# Shaping a nanobody against a bacterial PqqD family protein

The surface this nanobody covers on its target, a bacterial PqqD family protein, has three parts: an exposed strand, a hydrophobic patch among the neighboring helices, and a rim of acidic side chains. The nanobody's CDR3 loop lies along the strand and reaches into the patch, while CDR1 and CDR2 meet the rim.

Target sequence: MTYLQQRQDCVTRQIGDETIIVPVRSHVADLEAIYTLNELGSLIWKLLDGHTNTHQIAATLCESYDVMYSEALQDVHAFLNALEAAGLIVHPTAQGA

Starting nanobody: QVQLQESGGGLVQAGGSLRLSCAASERLFRTSAMGWFRQAPGREREFLAQISPSGKKTYYAESVKDRTTISRDNAKNTVYLEMNNLNADDTGIYFCAADKRMLRIIGEGYLYWGQGTQVTVSS

Here is the predicted structure of the unmutated complex.
């Protein structure tokens, strides 16, 4: 069971139902992309507190958007993979299995 | 496989109203932001309106916001565009677009597009 957490050095701002994420860098010479989360991404992003697993996230999507659990789980995995590839989340527990 | 299909285009008199529909597959629709765009000949595609997946938030291009309404019916997997007080500058191909990606780089365009429906405004 994997728990994921927002990277704490990101600046975020909610605009309407979407979220803008600006990663903060220690090296001034590098500019990272600015990201936007849609309505569903914003909802999931708020759940990434180190204590919510992918099953719980998918269940929330099913109730909020009336979609099948298997589809919600696919979407959650795709989103979390995208967040990880962008460097926007961390694993709050060490490299545990 | 067709995922977005616009309807309701055609010939409209100046001063009249436009009512377009776009049907989407259930999987694509329920979790997507839905948008409408248009393109006049020789011009770039122009954003008109967007509606959030839940339908709670709408966004409009400033040039049309006073005469345009976007809405969605999640039970029918359909998004609508209504535009009033048409003039010749409203002639073009109108496109429905959808994007279910939860994370995007700012400035990225929509992922899925319909084929478009022609609207011609005459006097």

Numbering runs sequentially along each chain rather than following an antibody scheme. Every substitution is in the nanobody, and each mutant is compared with the working design, the best one so far. The structures, contacts and outcomes all reflect a computational model's view of the interface, not laboratory measurements.

## The acidic rim and the strand beside it

Is the mutant with S to T at position 54 predicted to be the better binder?

Prediction: No, it is worse. In CDR2, S54 hydrogen bonds to target E39 through both backbone and side chain. Threonine keeps those bonds and presses against E39, but binder P53 loses contact with that glutamate, and binder T31 with target L40. The extra methyl group may nudge the loops out of place.

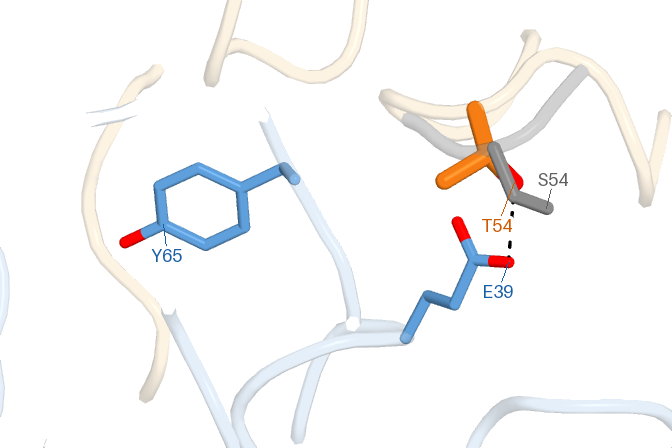
S to T at position 54 near target E39 and Y65, with the old side chain gray, the new one orange and target residues blue. In every panel, a dashed line is a polar contact in that particular model; the text counts only contacts that most of the models share.

Good or bad for binding: R to L at position 30?

Prediction: Bad. This CDR1 arginine forms a salt bridge with target D66, hydrogen bonds to its backbone and rests against V67. Leucine, with no charge or side-chain donor, only grazes them. Binder R101 also loses its backbone hydrogen bond to target N38.

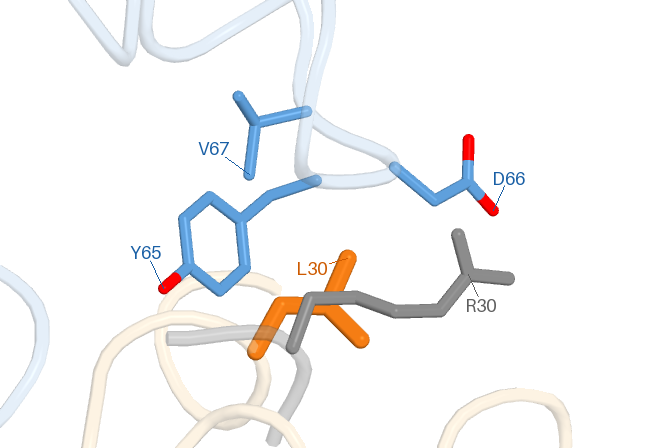
R to L at position 30 near target Y65, D66 and V67.

What is the net effect of combining T to Q at position 31, P to R at position 53, R to L at position 104 and I to L at position 106?

Prediction: A large loss in binding. Beforehand, binder T31 and P53 both touch target L40, while positions 104 and 106 pair with the target strand through their backbones. The mutant cannot be placed reliably, and no single substitution can take the blame.

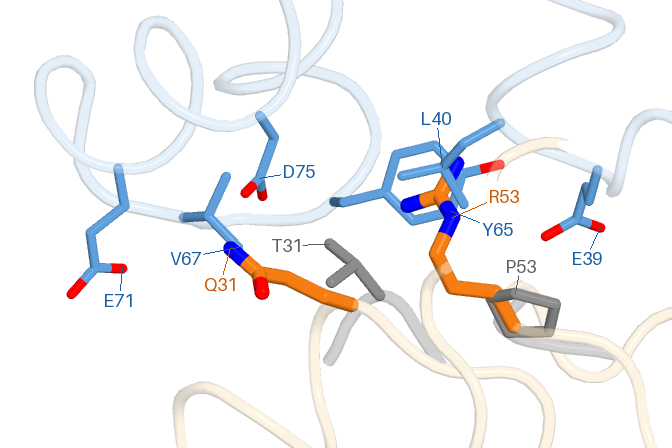
P to R at position 53 and T to Q at position 31, laid onto the earlier design's pose near target E39, L40 and Y65.

How would S to M at position 52 change the interaction with the target?

Prediction: It would weaken it greatly. The small CDR2 serine hydrogen bonds to target D17, and with methionine the nanobody's placement becomes uncertain. A long nonpolar side chain plausibly fits poorly in this polar spot.

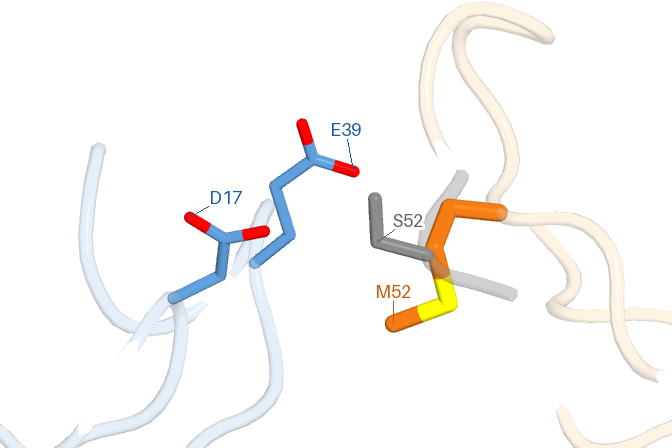
S to M at position 52 near target D17 and E39.

What happens to binding if we go with S to T at position 52?

Prediction: It gets weaker. Threonine retains a hydroxyl, yet the hydrogen bond to target D17 disappears, leaving only glancing contact with E18 and E39. In these surroundings, the hydroxyl seems to find no replacement partner.

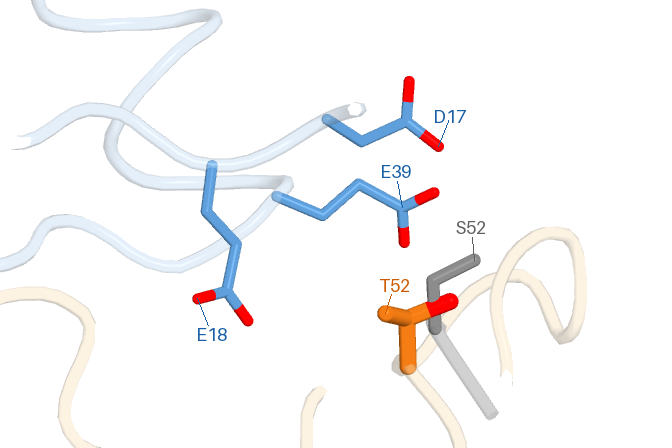
S to T at position 52 near target D17, E18 and E39.

## CDR3 and its flanking contacts

Can I to L at position 105 be regarded as beneficial for engaging the target?

Prediction: Yes, it is beneficial. Both isomers sit against target A33 and Y35, so the contacts alone do not explain the gain. Leucine branches farther from the backbone and may settle more comfortably there. This mutant becomes the working design.

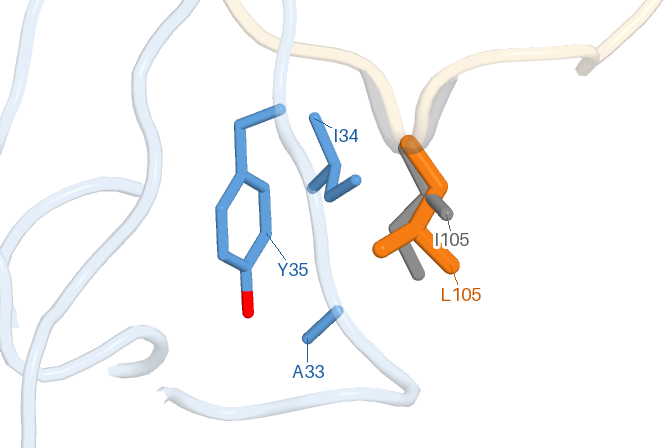
I to L at position 105 near target A33, I34 and Y35.

Is a mutant with R to S at position 27, P to D at position 53, Y to F at position 59 and M to W at position 102 the better binder?

Prediction: No, it is far worse. No dependable complex emerges, and there are several possible causes. The substitutions remove the charge that binder R27 offers target D75 and the hydroxyl that binder Y59 offers target D17. They also put an acid near target E39 and a bulky ring where methionine fills the hydrophobic patch.

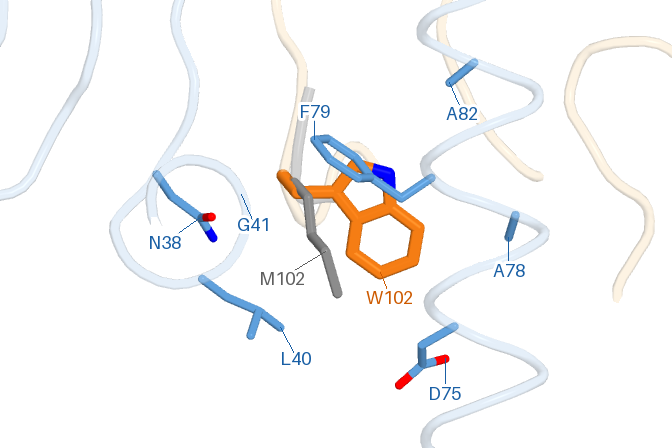
M to W at position 102 near target L40, G41, D75 and F79.

Good or bad for binding: K to R at position 57 with I to L at position 106?

Prediction: Bad. Arginine turns a simple contact with target D17 into a salt bridge, but binder Y59 loses its hydrogen bond to that aspartate. Leucine preserves the backbone bond to target I34 and the packing against I34 and T36. Either substitution could be responsible, and a new salt bridge is evidently no guarantee of progress.

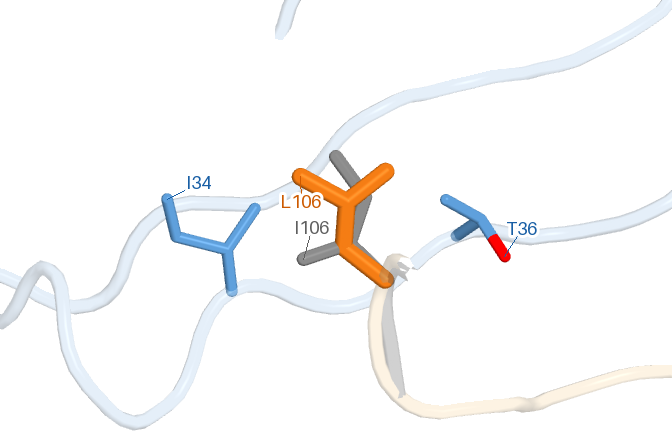
I to L at position 106 near target I34 and T36.

What is the net effect of S to A at position 54 plus R to Y at position 104?

Prediction: A large loss in binding. Alanine lacks the hydroxyl that serine directs at target E39. Binder R104 holds target T36 through its backbone, which tyrosine could in principle also do, but the modelled complex is too uncertain to show what survives.

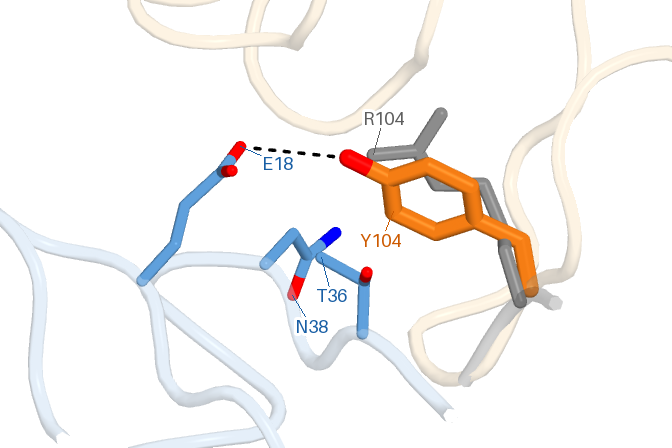
R to Y at position 104 near target E18, T36 and N38.

How would R to V at both positions 27 and 101 change the interaction?

Prediction: It would weaken it greatly. In the working design, R27 engages target Q74 and D75, and the backbone of binder R101 bonds to target N38. The mutant finds no convincing position. Removing two positive charges opposite an acidic surface is a plausible cause.

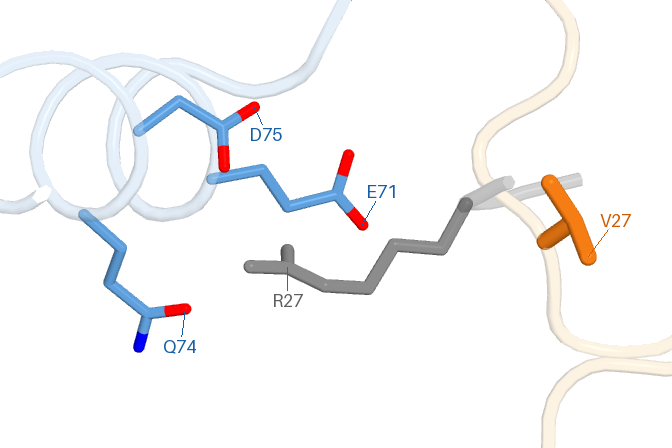
R to V at position 27, laid onto the earlier design's pose near target E71, Q74 and D75.

## The charged contacts and the hydrophobic patch

What happens to binding with K to R at position 56?

Prediction: It is roughly unchanged. This CDR2 lysine has no steady partner, whereas arginine forms salt bridges with target D17 and E39. Binder Y59 loses its hydrogen bond to D17, however, which may cancel the benefit. The working design keeps lysine.

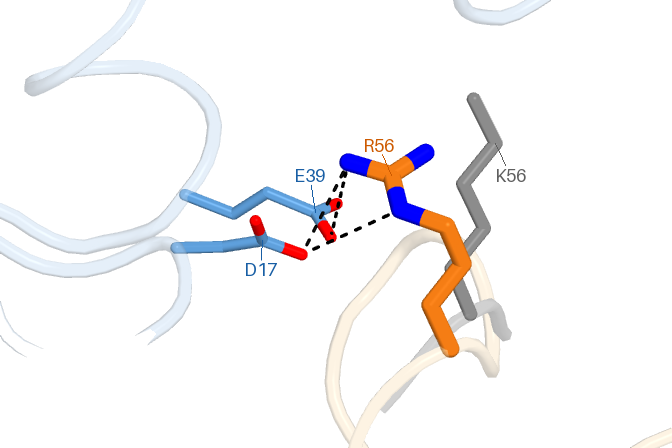
K to R at position 56 near target D17 and E39.

Can R to H at position 27 with M to Y at position 102 be regarded as beneficial?

Prediction: No, it is strongly detrimental. Tyrosine retains methionine's contacts, including target L40, I44 and F79, and adds a hydrogen bond to D75. Histidine gives up arginine's bonds to target Q74 and D75 and merely brushes E71. That points toward position 27, although the pair does not isolate it.

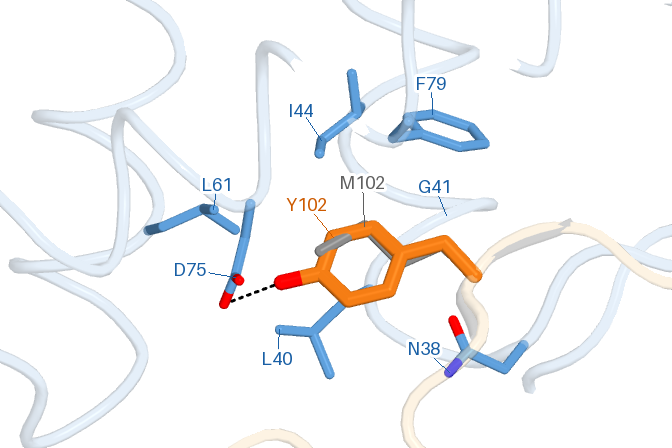
M to Y at position 102 near target L40, I44, D75 and F79.

Is a mutant with P to I at position 53, K to R at positions 57 and 100, and R to K at position 104 the better binder?

Prediction: Yes, it is better. Isoleucine keeps proline's contacts with target E39, L40 and Y65 and adds a backbone hydrogen bond to E39, plausibly through the amide hydrogen that proline lacks. Binder R57 gains contact with target G16 and a salt bridge to D17. Positions 100 and 104 keep their respective links to target D75 and T36.

Binder R30, S52 and Y59 lose hydrogen bonds in the exchange. The credit belongs to the set, and all four substitutions enter the working design.

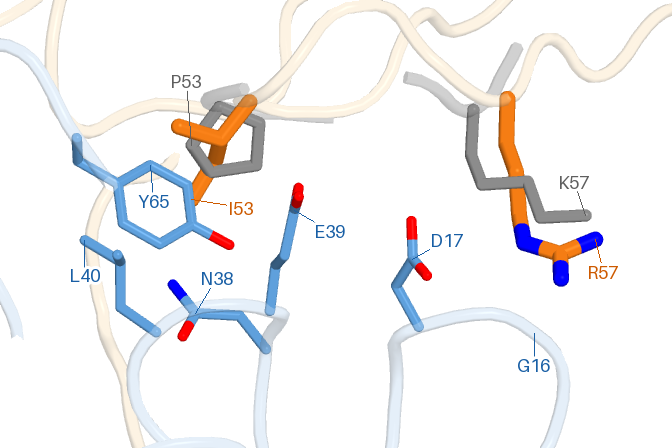
P to I at position 53 and K to R at position 57 near target G16, D17, E39, L40 and Y65.

Good or bad for binding: R to Q at position 27 with L to A at position 105?

Prediction: Very bad. Neutral glutamine loses the salt bridge to target D75 and the hydrogen bond to Q74, and hardly reaches E71. Alanine still meets target Y35 but falls short of target A33. Both the polar and the hydrophobic losses may contribute.

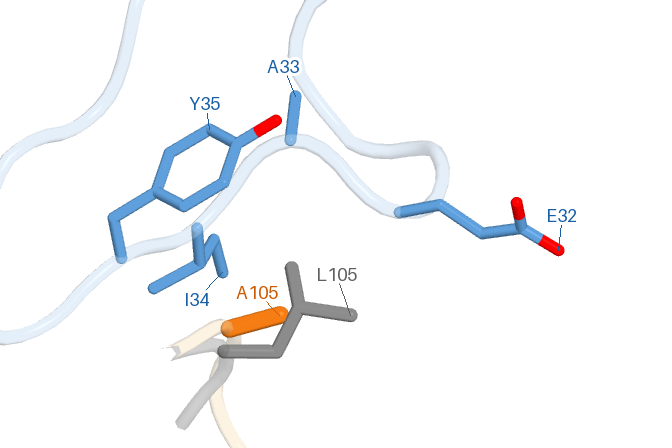
L to A at position 105 near target A33, I34 and Y35.

What is the net effect of R to L at position 57?

Prediction: A large loss in binding. Leucine still touches target D17, but the salt bridge and the contact with G16 are gone. This lone substitution suggests that the acidic loop prefers a positive partner to a merely hydrophobic one.

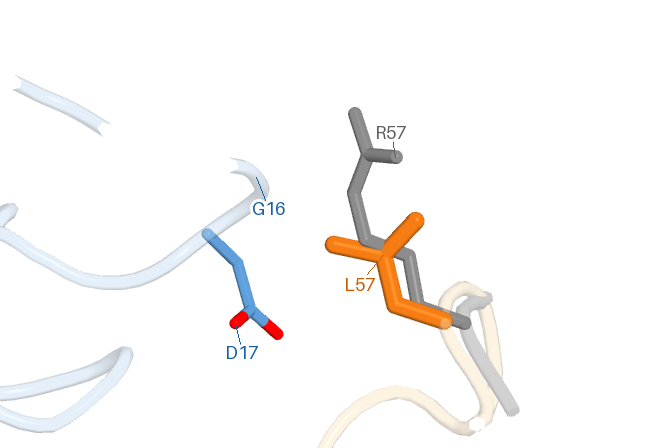
R to L at position 57 near target G16 and D17.

## CDR2 and the loops around it

How would K to P at position 56 change the interaction?

Prediction: It would weaken it. Neither residue makes lasting contact with the target, so the effect appears indirect. Proline restricts the backbone and may reshape CDR2. Over in CDR3, L105 loses contact with target A33.

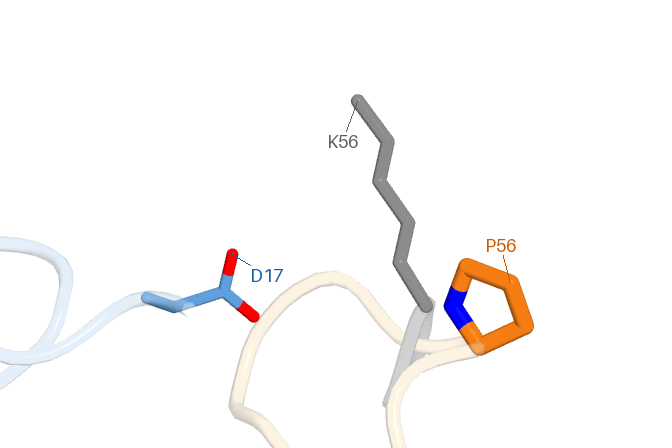
K to P at position 56 near target D17.

What happens with A to D at position 33, M to L at position 102, K to R at position 104 and L to Q at position 111?

Prediction: Binding gets much weaker. Binder L102 keeps the backbone bond to target N38 but lacks methionine's packing against N38 and I44. Binder D33 brings a like charge near target E18, while position 104 keeps its backbone bond and position 111 still has no steady partner.

Elsewhere, binder R27 switches its salt bridge from target D75 to E71, and binder I53 lets go of target E39. Poorer filling of the patch is one possible cause among several.

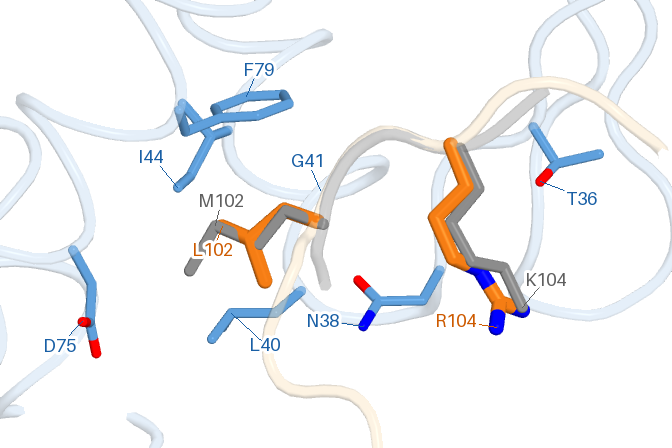
M to L at position 102 and K to R at position 104 near target T36, N38, I44 and F79.

Can A to D at position 33 with S to T at position 52 be regarded as beneficial?

Prediction: Yes, it is beneficial. Where serine only skims target D17 and E39, threonine hydrogen bonds to E39 and nestles against it. Binder K56 takes over the salt bridge to target D17 from R57, and binder Y59 gains a hydrogen bond to target E18.

Binder D33 replaces an alanine with no steady contact and sits near that same E18, a pairing that would normally repel. Since threonine alone fares worse in the starting design, its value probably depends on D33, the intervening substitutions, or both. The pair joins the working design.

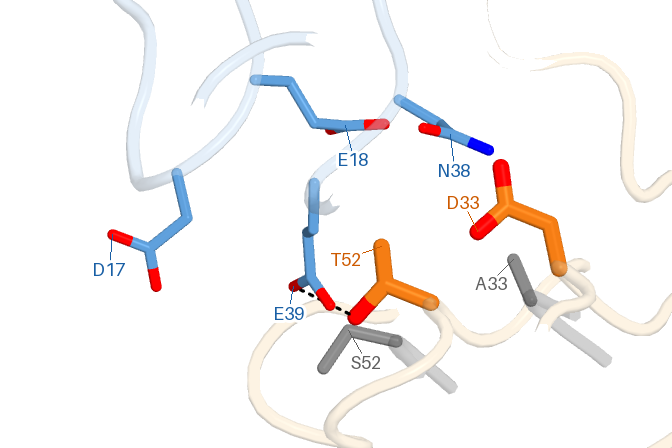
S to T at position 52 and A to D at position 33 near target D17, E18 and E39.

Is the mutant with I to V at position 53 predicted to be the better binder?

Prediction: No, it is worse. Valine still touches target L40 and Y65 but loses the backbone hydrogen bond to E39. The salt bridge to target D17 passes from binder K56 back to R57, and binder Y59 releases target E18. The smaller side chain may seat the loop differently, and isoleucine stays.

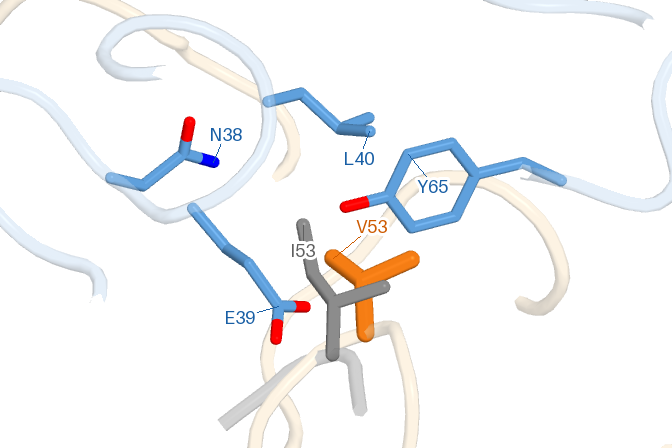
I to V at position 53 near target E39, L40 and Y65.

## The interface as a whole

The best design overall carries A to D at position 33, S to T at position 52, P to I at position 53, K to R at positions 57 and 100, R to K at position 104 and I to L at position 105. It is predicted to bind far better than the starting nanobody, and its interface is modelled with confidence.

Final nanobody: QVQLQESGGGLVQAGGSLRLSCAASERLFRTSDMGWFRQAPGREREFLAQITISGKRTYYAESVKDRTTISRDNAKNTVYLEMNNLNADDTGIYFCAADRRMLKLIGEGYLYWGQGTQVTVSS

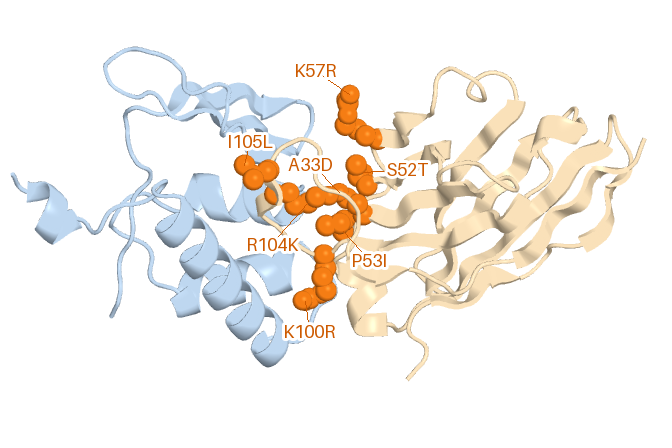
The final complex, with the target pale blue, the binder pale orange and side chains that differ from the start shown as orange spheres.

The predictions favor a CDR3 whose backbone at positions 102, 104 and 106 pairs with target N38, T36 and I34. Hydrophobic side chains complete that core: binder M102 and L103 lie against the patch around target F79, and leucine is preferred to isoleucine at position 105.

Around the rim, they favor positive charge, with binder R27 and R100 facing target D75, binder R30 facing target D66, and basic residues at positions 56 and 57 near target D17. Target E39 is best served by small hydroxyl-bearing residues, serine at position 54 and, in the final context, threonine at position 52, with isoleucine between them.

The substitutions to avoid are leucine in place of arginine at position 30 or 57, methionine at 52, valine at 53, threonine at 54 and proline at 56. Every mutant that replaces binder R27 or M102 is also predicted to bind far worse. Those always involve other substitutions, so the evidence is indirect, but it favors keeping both.